Antibody Fv variants against a Lactococcus DUF2508 protein

The target is a DUF2508 domain-containing protein from Lactococcus.

Target sequence: MSRQEENQKRREYSDRLRQHIASRLNLPECQELRLKIDCLCSRHYAPDSEEARQYIEKAKNYNVKRRLHFIRLYQKRYDELLYKGWEG

Starting Fv, numbered sequentially along each chain: VH: QITLKESGPTLVKPTQTLTLTCTVSGFSLTKYGVHWIRQPPGKALEWLGVIAYDDDKYYNAAFMSRLTITKDNSKNQVVLTMNNMDPVDTATYYCARDSNPRPVFAYWGQGTLVTVSS VL: DIQMTQSPSSLSASVGDRVTITCKASQDLIIRLAWYQQKPGKAPKLLIYDAYTLHTGVPDRFSGSGYGTDFTFTISSLQPEDIATYFCQQGLDGPLTFGQGTKLEIK

Backbone model:
Amino acid sequence: MSRQEENQKRREYSDRLRQHIASRLNLPECQELRLKIDCLCSRHYAPDSEEARQYIEKAKNYNVKRRLHFIRLYQKRYDELLYKGWEG
Amino acid sequence: QITLKESGPTLVKPTQTLTLTCTVSGFSLTKYGVHWIRQPPGKALEWLGVIAYDDDKYYNAAFMSRLTITKDNSKNQVVLTMNNMDPVDTATYYCARDSNPRPVFAYWGQGTLVTVSS
Amino acid sequence: DIQMTQSPSSLSASVGDRVTITCKASQDLIIRLAWYQQKPGKAPKLLIYDAYTLHTGVPDRFSGSGYGTDFTFTISSLQPEDIATYFCQQGLDGPLTFGQGTKLEIK
Repeated sequence: MSRQEENQKRREYSDRLRQHIASRLNLPECQELRLKIDCLCSRHYAPDSEEARQYIEKAKNYNVKRRLHFIRLYQKRYDELLYKGWEG
Repeated sequence: QITLKESGPTLVKPTQTLTLTCTVSGFSLTKYGVHWIRQPPGKALEWLGVIAYDDDKYYNAAFMSRLTITKDNSKNQVVLTMNNMDPVDTATYYCARDSNPRPVFAYWGQGTLVTVSS
Repeated sequence: DIQMTQSPSSLSASVGDRVTITCKASQDLIIRLAWYQQKPGKAPKLLIYDAYTLHTGVPDRFSGSGYGTDFTFTISSLQPEDIATYFCQQGLDGPLTFGQGTKLEIK
């Protein structure tokens, strides 16, 4: 396989993966997990929605260890949901 | 358009107090935190602290004893006060806004060089 | 405090080359690492956040990867306008901390 053919295959793979991820980003579960993660990391913001306000207020009560635990847990689940059904 | 601009003295003598004002436009201080970050010449950026949307303040422990951040939401101003300046505090001082909702910085002021010398 | 160590401290490459810079954290960041570009006399410009997410308007020749403590920043095909210092930032905990930077030059 030539270098040009390999580069085209890599680009085609990336495009398929991007399309797969894009089709899943709007799922309610993915949107909720993204919001939870962001609020755990960025609790110094004013919320831009009522849901965000509730998550930020909860996040302010977490110690460092608990915050890291939930970020890791939600990130793992988020990645699982985004890649669900991806065959490579 | 979101902007931030630092203003204040550019030359300070050792032991004096530095006061810098960050004037913001295009967003509300009731919705976003503003951070102060400095960069000594040729060195890494150093995070100083943040004043959050709800007036909560968080300071880097290395500066906490001499650092105060305040704001006036109606004037769109965030004020840095740093006591007992030393030549090692010579740096370009930036204010920056949180990106919603992560603690990363997409919006920075142009920076102001503050020189501390006798 | 979480220390950030970059490698290399400087590098020189030709237009069109693939460039790779690494950042190592003293503690597990999960994915909470950002990459910035800074040109002399200018404020930093955010390129990538959350290890691999491109900031709006950033060309897709820039990319990032990593998890935990070891992170990589890549320019897939170096352009003349990419001459700058690049550095990472952790945004997980404690005082936000930055890498010491990697100065990138064109041969």

All complexes here are computed models, and the binding outcomes drawn from them are predictions, not measurements.

Variant 1. With the starting Fv as the template, heavy Y53D replaces a tyrosine lying along the target loop from H44 to P47, and light R32F replaces an arginine that touches target C41 near the like-charged R34. The variant is expected to be a weaker binder. It has no reliable pose, so the cause is uncertain, though a short, charged aspartate would probably cover the loop poorly.

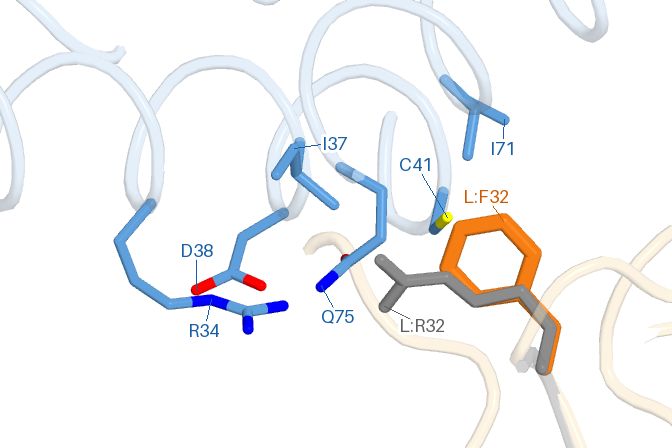
Light R32F overlaid on the template's pose near target R34, I37, C41 and I71, with the old side chain gray, the new one orange and target residues blue. In every panel, a dashed line is a polar contact in that particular model; the text counts only contacts that most of the models share.

Variant 2. Heavy D56R reverses the charge of a CDR-H2 residue that only grazes target K60. The edit is predicted to be harmless, with no gain, and the template keeps its aspartate. The pose shifts and the arginine just reaches target R43 and Y45, which suggests a position too peripheral for either charge to matter much.

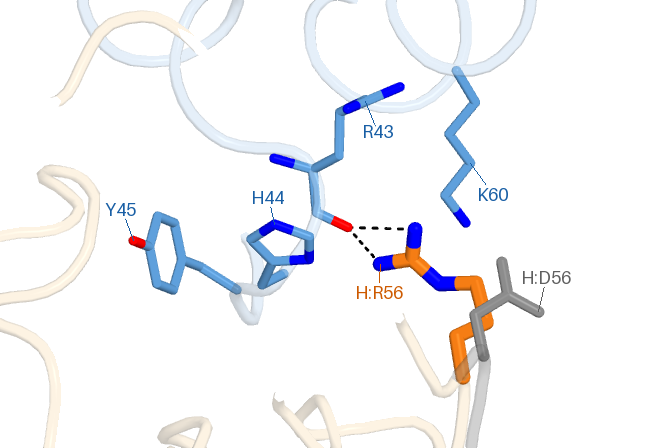
Heavy D56R with target R43, H44, Y45 and K60.

Variant 3. Heavy Y53E puts an acid in place of the ring on target H44 to P47, while light R32Y puts a ring in place of the arginine beside target C41 and R34. Together they are predicted to be very harmful, and no dependable complex forms in the model. Burying a carboxylate against the loop could be costly, but its effect cannot be separated from that of the new tyrosine.

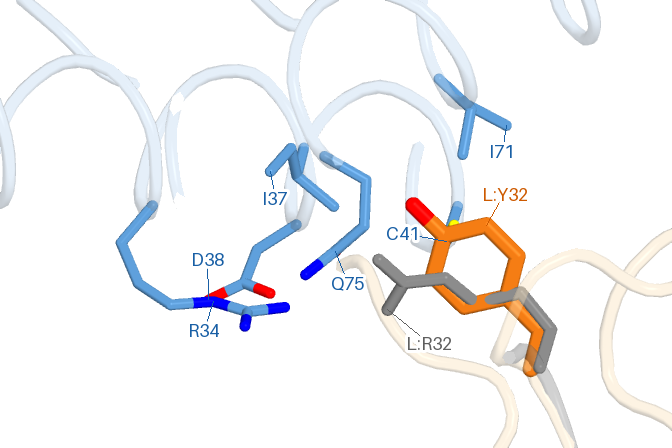
Light R32Y overlaid on the template's pose, with target R34, I37, C41 and I71.

Variant 4. Heavy K31L changes a CDR-H1 lysine that rests on target A46 and shares a backbone hydrogen bond with it. Heavy A52Q enlarges a CDR-H2 alanine set against target H44. A much weaker binder is expected. The pose is unresolved, but one plausible reason is that glutamine does not fit where a methyl group meets the histidine.

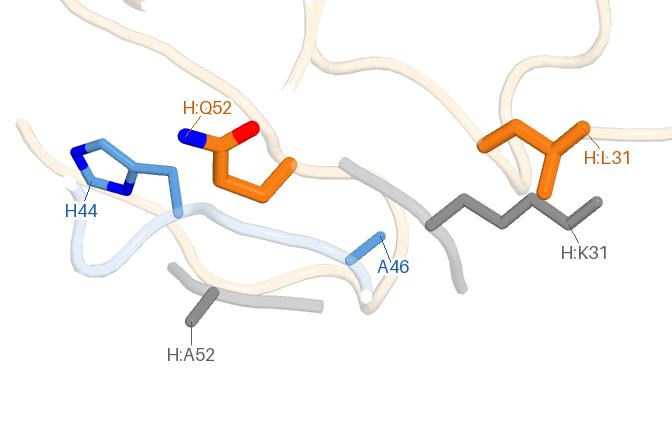
Heavy K31L and A52Q with target H44 and A46.

Variant 5. Heavy G33L adds a side chain where glycine lightly brushes target H44, and light D28W replaces the aspartate that forms a salt bridge with target R72. The pair is predicted to be very harmful, leaving the Fv without a convincing placement. Crowding at the histidine, loss of the charge pair, or both could be responsible.

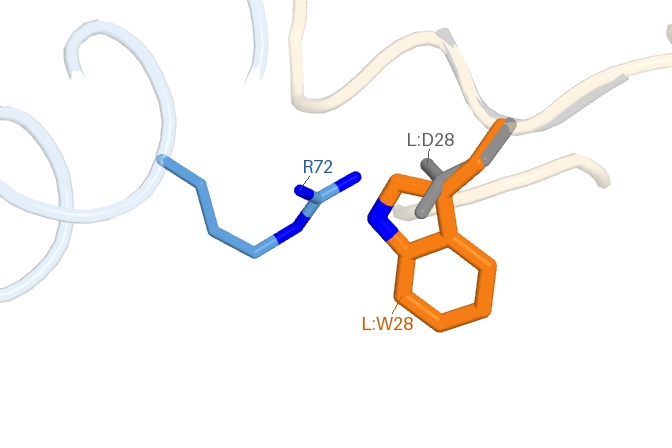
Light D28W overlaid on the template's pose beside target R72.

Variant 6. Heavy K31V alters the lysine on target A46, and heavy P101V alters a CDR-H3 proline that lies against target D38 and hydrogen-bonds through its backbone to S42. These edits are predicted to be harmless and are not carried forward. Heavy V31 retains the backbone bond to target A46, which evidently needs no lysine. Heavy V101 loses the bond to target S42 but touches D38 and Y45, perhaps an even trade.

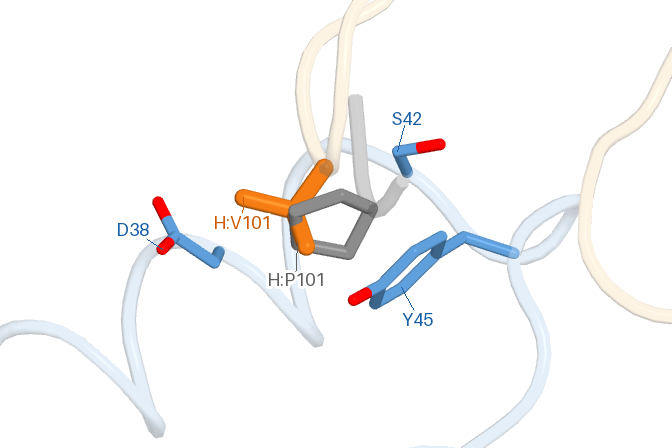
Heavy P101V with target D38, S42 and Y45.

Variant 7. Heavy Y53I, on its own, exchanges the tyrosine covering target H44 to P47 for a branched aliphatic residue. The result is expected to be a weaker binder, and its pose is uncertain. Hydrophobicity alone seems insufficient here, probably because a flat ring can span a stretch of loop that compact isoleucine cannot.

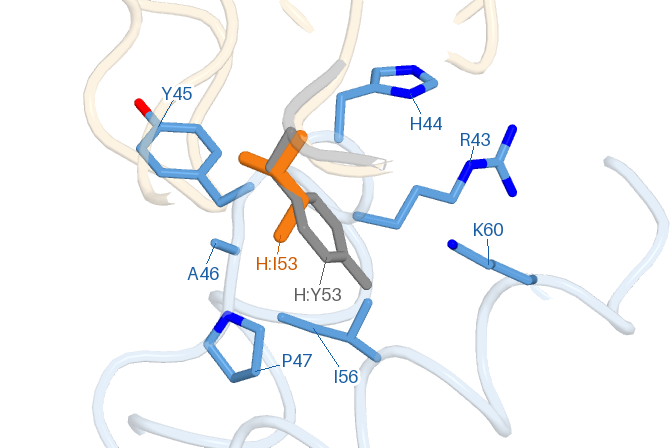
Heavy Y53I overlaid on the template's pose along target R43 to P47.

Variant 8. Heavy N100G removes a CDR-H3 side chain resting on target Y45, and light D93F replaces the CDR-L3 aspartate paired with target R67. This variant is expected to be a stronger binder and becomes the template. Light F93 settles against target V64, L68 and I71, while heavy G100 hardly reaches target Y45. The salt bridge from heavy D54 to target K60 disappears, as do the backbone bonds from heavy P101 to target S42 and from light L92 to target R67. Covering the nonpolar helix surface may outweigh the polar losses, although the glycine could also help by relaxing CDR-H3.

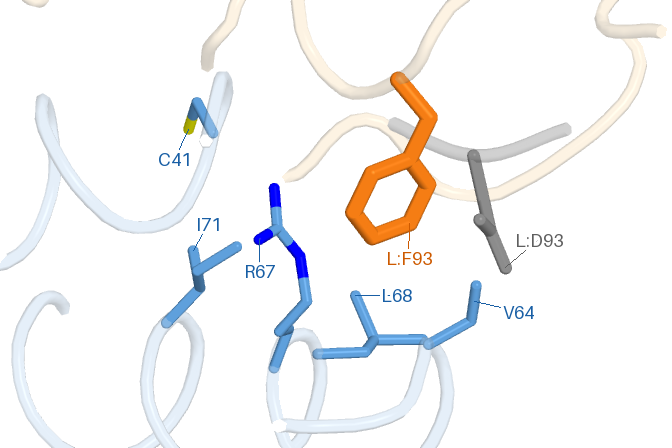
Light D93F with target V64, R67, L68 and I71.

Variant 9. Heavy Y32L changes a CDR-H1 tyrosine with no lasting target contact, and heavy Y53W enlarges the ring that now lies on target Y45, A46 and P47. The combination is predicted to be harmless but no improvement, so the template stands. The tryptophan covers target H44 to P47 and hydrogen-bonds to the backbone of H44 and Y45, which the leucine only skims. Heavy D98 gains a bond to target H44, while light F93 leaves target I71. Another aromatic residue thus appears able to serve on this loop.

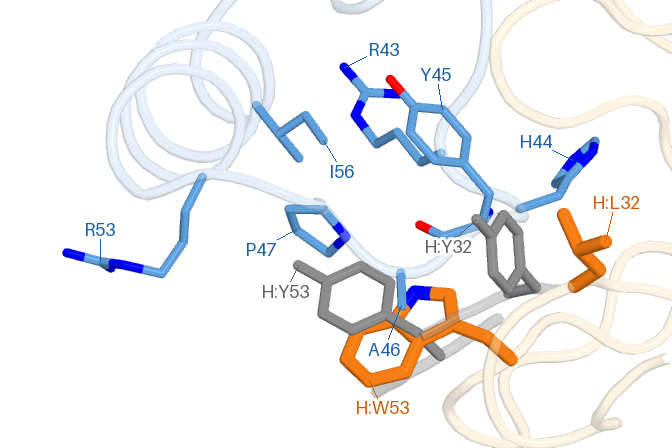
Heavy Y53W and Y32L with target R43 to P47.

Variant 10. Heavy K31W and heavy G100M put bulky residues at positions that make only faint contact with target A46 and Y45, respectively. They are predicted to be very harmful, and the model gives no trustworthy pose. There may be too little room beside the target loop, or CDR-H3 may miss the flexibility of glycine.

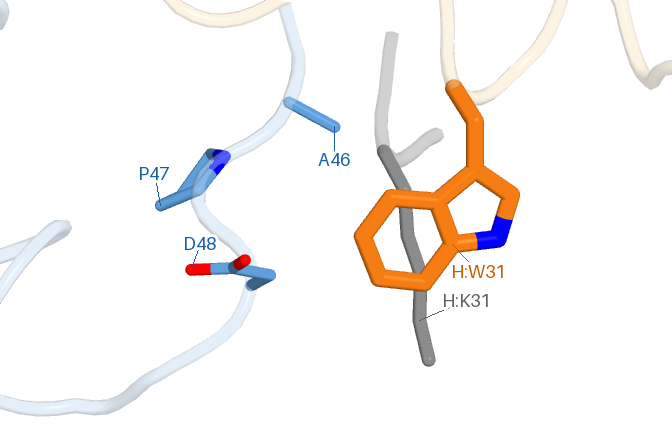
Heavy K31W with target A46, P47 and D48.

Variant 11. Heavy V50K replaces a CDR-H2 valine that sits against target H44. The edit is predicted to be harmful. No clear pose emerges, but a long, charged lysine would probably be hard to fit and to hydrate where a small nonpolar side chain meets the histidine.

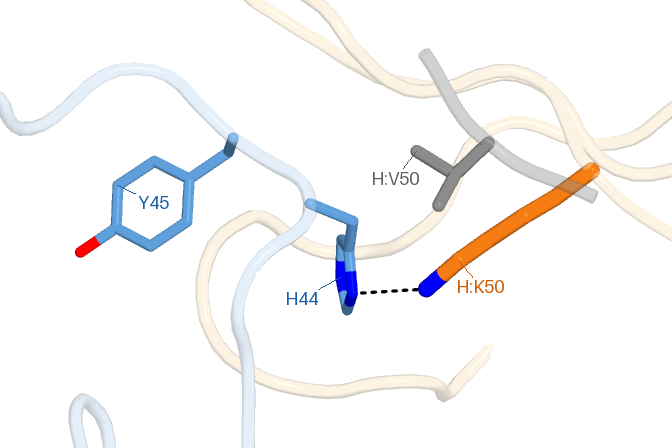
Heavy V50K with target H44 and Y45.

Variant 12. Light Y52L changes a CDR-L2 tyrosine at the fringe of target Q75 and D79, and light G94K gives a side chain to a CDR-L3 position with no consistent contact. A stronger binder is expected, and both edits enter the template. Light K94 hydrogen-bonds to target H44, whereas light L52 has no regular partner. Heavy Y53 gains a backbone bond with target H44, and light D17 a salt bridge with target R3. Target D38 loses its salt bridge with heavy R102 but also its unfavorable closeness to light D50, and light F93 leaves target V64. A firmer hold on the histidine may explain the gain, though neither edit is tested alone.

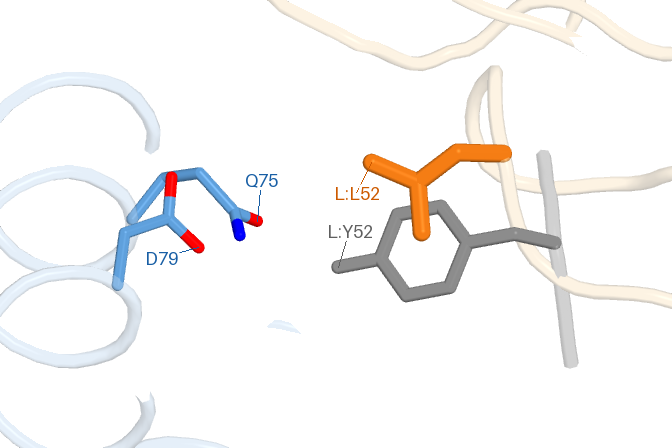
Light Y52L with target Q75 and D79.

Variant 13. Heavy Y53L replaces the tyrosine that covers target H44 to P47 and now also bonds to H44 backbone to backbone. This variant is expected to be a much weaker binder and cannot be placed with confidence. Leucine offers the same backbone groups, so the result points to the ring itself, as it does with isoleucine.

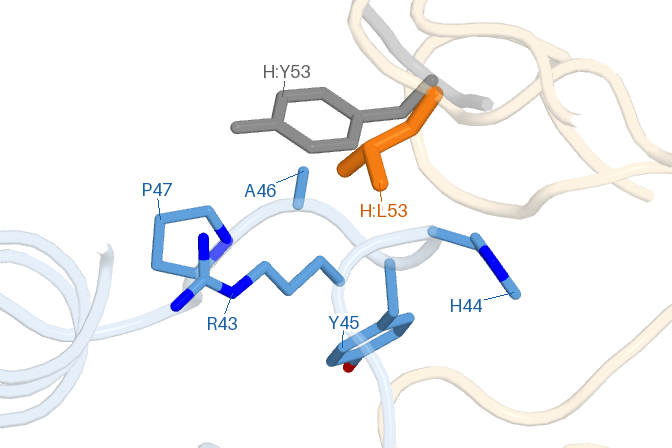
Heavy Y53L overlaid on the template's pose along target R43 to P47.

Variant 14. Heavy D98N neutralizes a CDR-H3 aspartate in slight contact with target H44, and light R32K keeps a positive charge next to target C41 and R34. The edits are predicted to be very harmful. In a shifted pose, heavy N98 bonds to target D48, light K32 still touches target C41, and both light K32 and heavy R102 form salt bridges with target D38. However, heavy Y53 loses its backbone bond to target H44 and its contact with P47, light R18 leaves target R10, and light D50 again nears target D38. The new charge pairs apparently cannot make up for a looser grip on the loop.

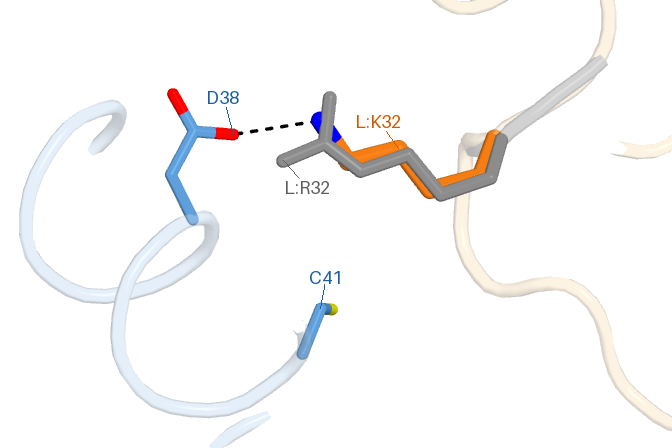
Light R32K with target D38 and C41, the template overlaid on the variant's pose.

Variant 15. Light D28Y substitutes a neutral ring for the CDR-L1 aspartate that pairs with target R72. A much weaker binder is expected, with no settled pose. As the sole edit, it suggests that the salt bridge is important and that an aromatic residue cannot stand in for the acid, in keeping with variant 5.

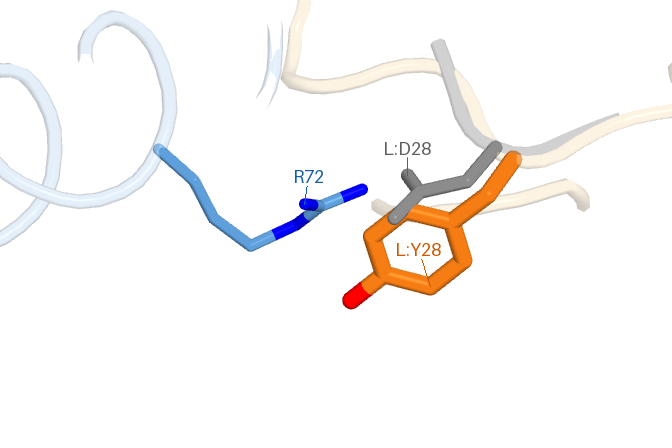
Light D28Y overlaid on the template's pose beside target R72.

Variant 16. Light I30V shortens an isoleucine lying on target I71, R72 and Q75, and light I31H replaces its neighbor, which also touches target Q75. The pair is predicted to be harmful. Light H31 stays on target Q75 and adds a hydrogen bond to it, while light V30 keeps target I71 and Q75 but no longer reaches R72. A new hydrogen bond must compete with water and may not repay the lost packing.

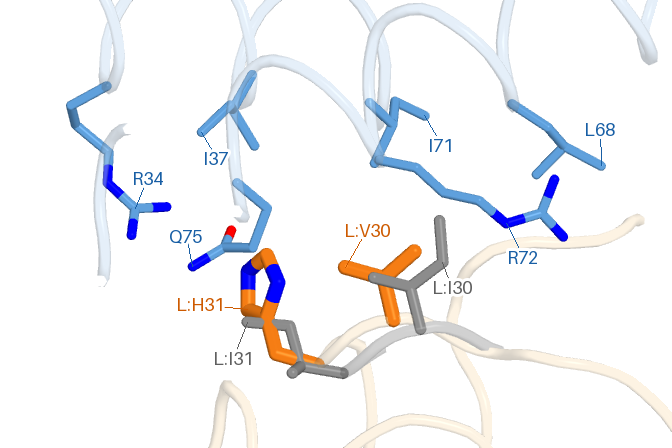
Light I30V and I31H with target I71, R72 and Q75.

Variant 17. Light R32F, this time alone, replaces the arginine that touches target C41 close to the positive R34. The edit is predicted to be helpful and is kept. The phenylalanine nestles against target I37, C41 and I71, probably suiting this nonpolar patch while removing a repulsion. Heavy D98 gains a hydrogen bond to target H44, and heavy R102 pairs with target D38 and touches C41, although heavy K31 and Y32 leave target Y45. The loss in variant 1 therefore probably comes from heavy Y53D, with the caveat that the templates differ.

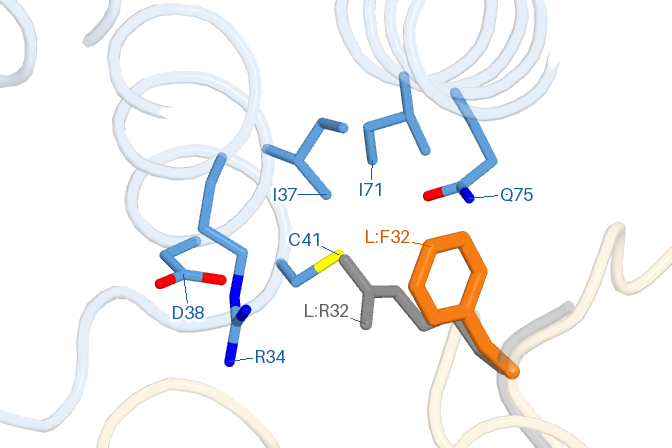
Light R32F with target R34, I37, C41 and I71.

Variant 17 is the best design of the series and is expected to be a much stronger binder than the starting Fv, with a confidently modelled interface. It carries heavy N100G and light R32F, Y52L, D93F and G94K.

Final Fv: VH: QITLKESGPTLVKPTQTLTLTCTVSGFSLTKYGVHWIRQPPGKALEWLGVIAYDDDKYYNAAFMSRLTITKDNSKNQVVLTMNNMDPVDTATYYCARDSGPRPVFAYWGQGTLVTVSS VL: DIQMTQSPSSLSASVGDRVTITCKASQDLIIFLAWYQQKPGKAPKLLIYDALTLHTGVPDRFSGSGYGTDFTFTISSLQPEDIATYFCQQGLFKPLTFGQGTKLEIK

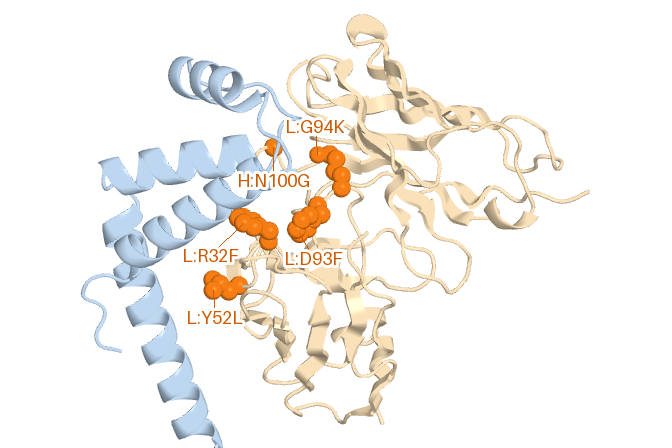
The whole final complex, with the target pale blue, the binder pale orange and side chains that differ from the start as orange spheres.

The predictions favor a binder that closely surrounds target H44 and covers the loop through P47. This calls for an aromatic ring at heavy 53, with compact residues at heavy 33, 50 and 52. In the best model, heavy D98 and light K94 hydrogen-bond to the histidine, heavy Y58 rests against it, and the backbones of heavy K31 and G100 bond to target A46 and S42, respectively.

On the target's helices, the predictions favor nonpolar contact alongside a well-placed acid: phenylalanine at light 32 against target I37, C41 and I71, and aspartate at light 28 opposite target R72. Phenylalanine at light 93 on target L68 and isoleucines at light 30 and 31 near target Q75 also appear suitable. Their support comes only from paired edits, as does that for heavy 33, 52, 98 and 100 and light 94.

The models argue against acidic or aliphatic residues at heavy 53, lysine at heavy 50, added bulk at the small residues lining the target loop, and aromatic residues at light 28. Extra salt bridges or hydrogen bonds are not predicted to pay when they come at the expense of the fit on that loop.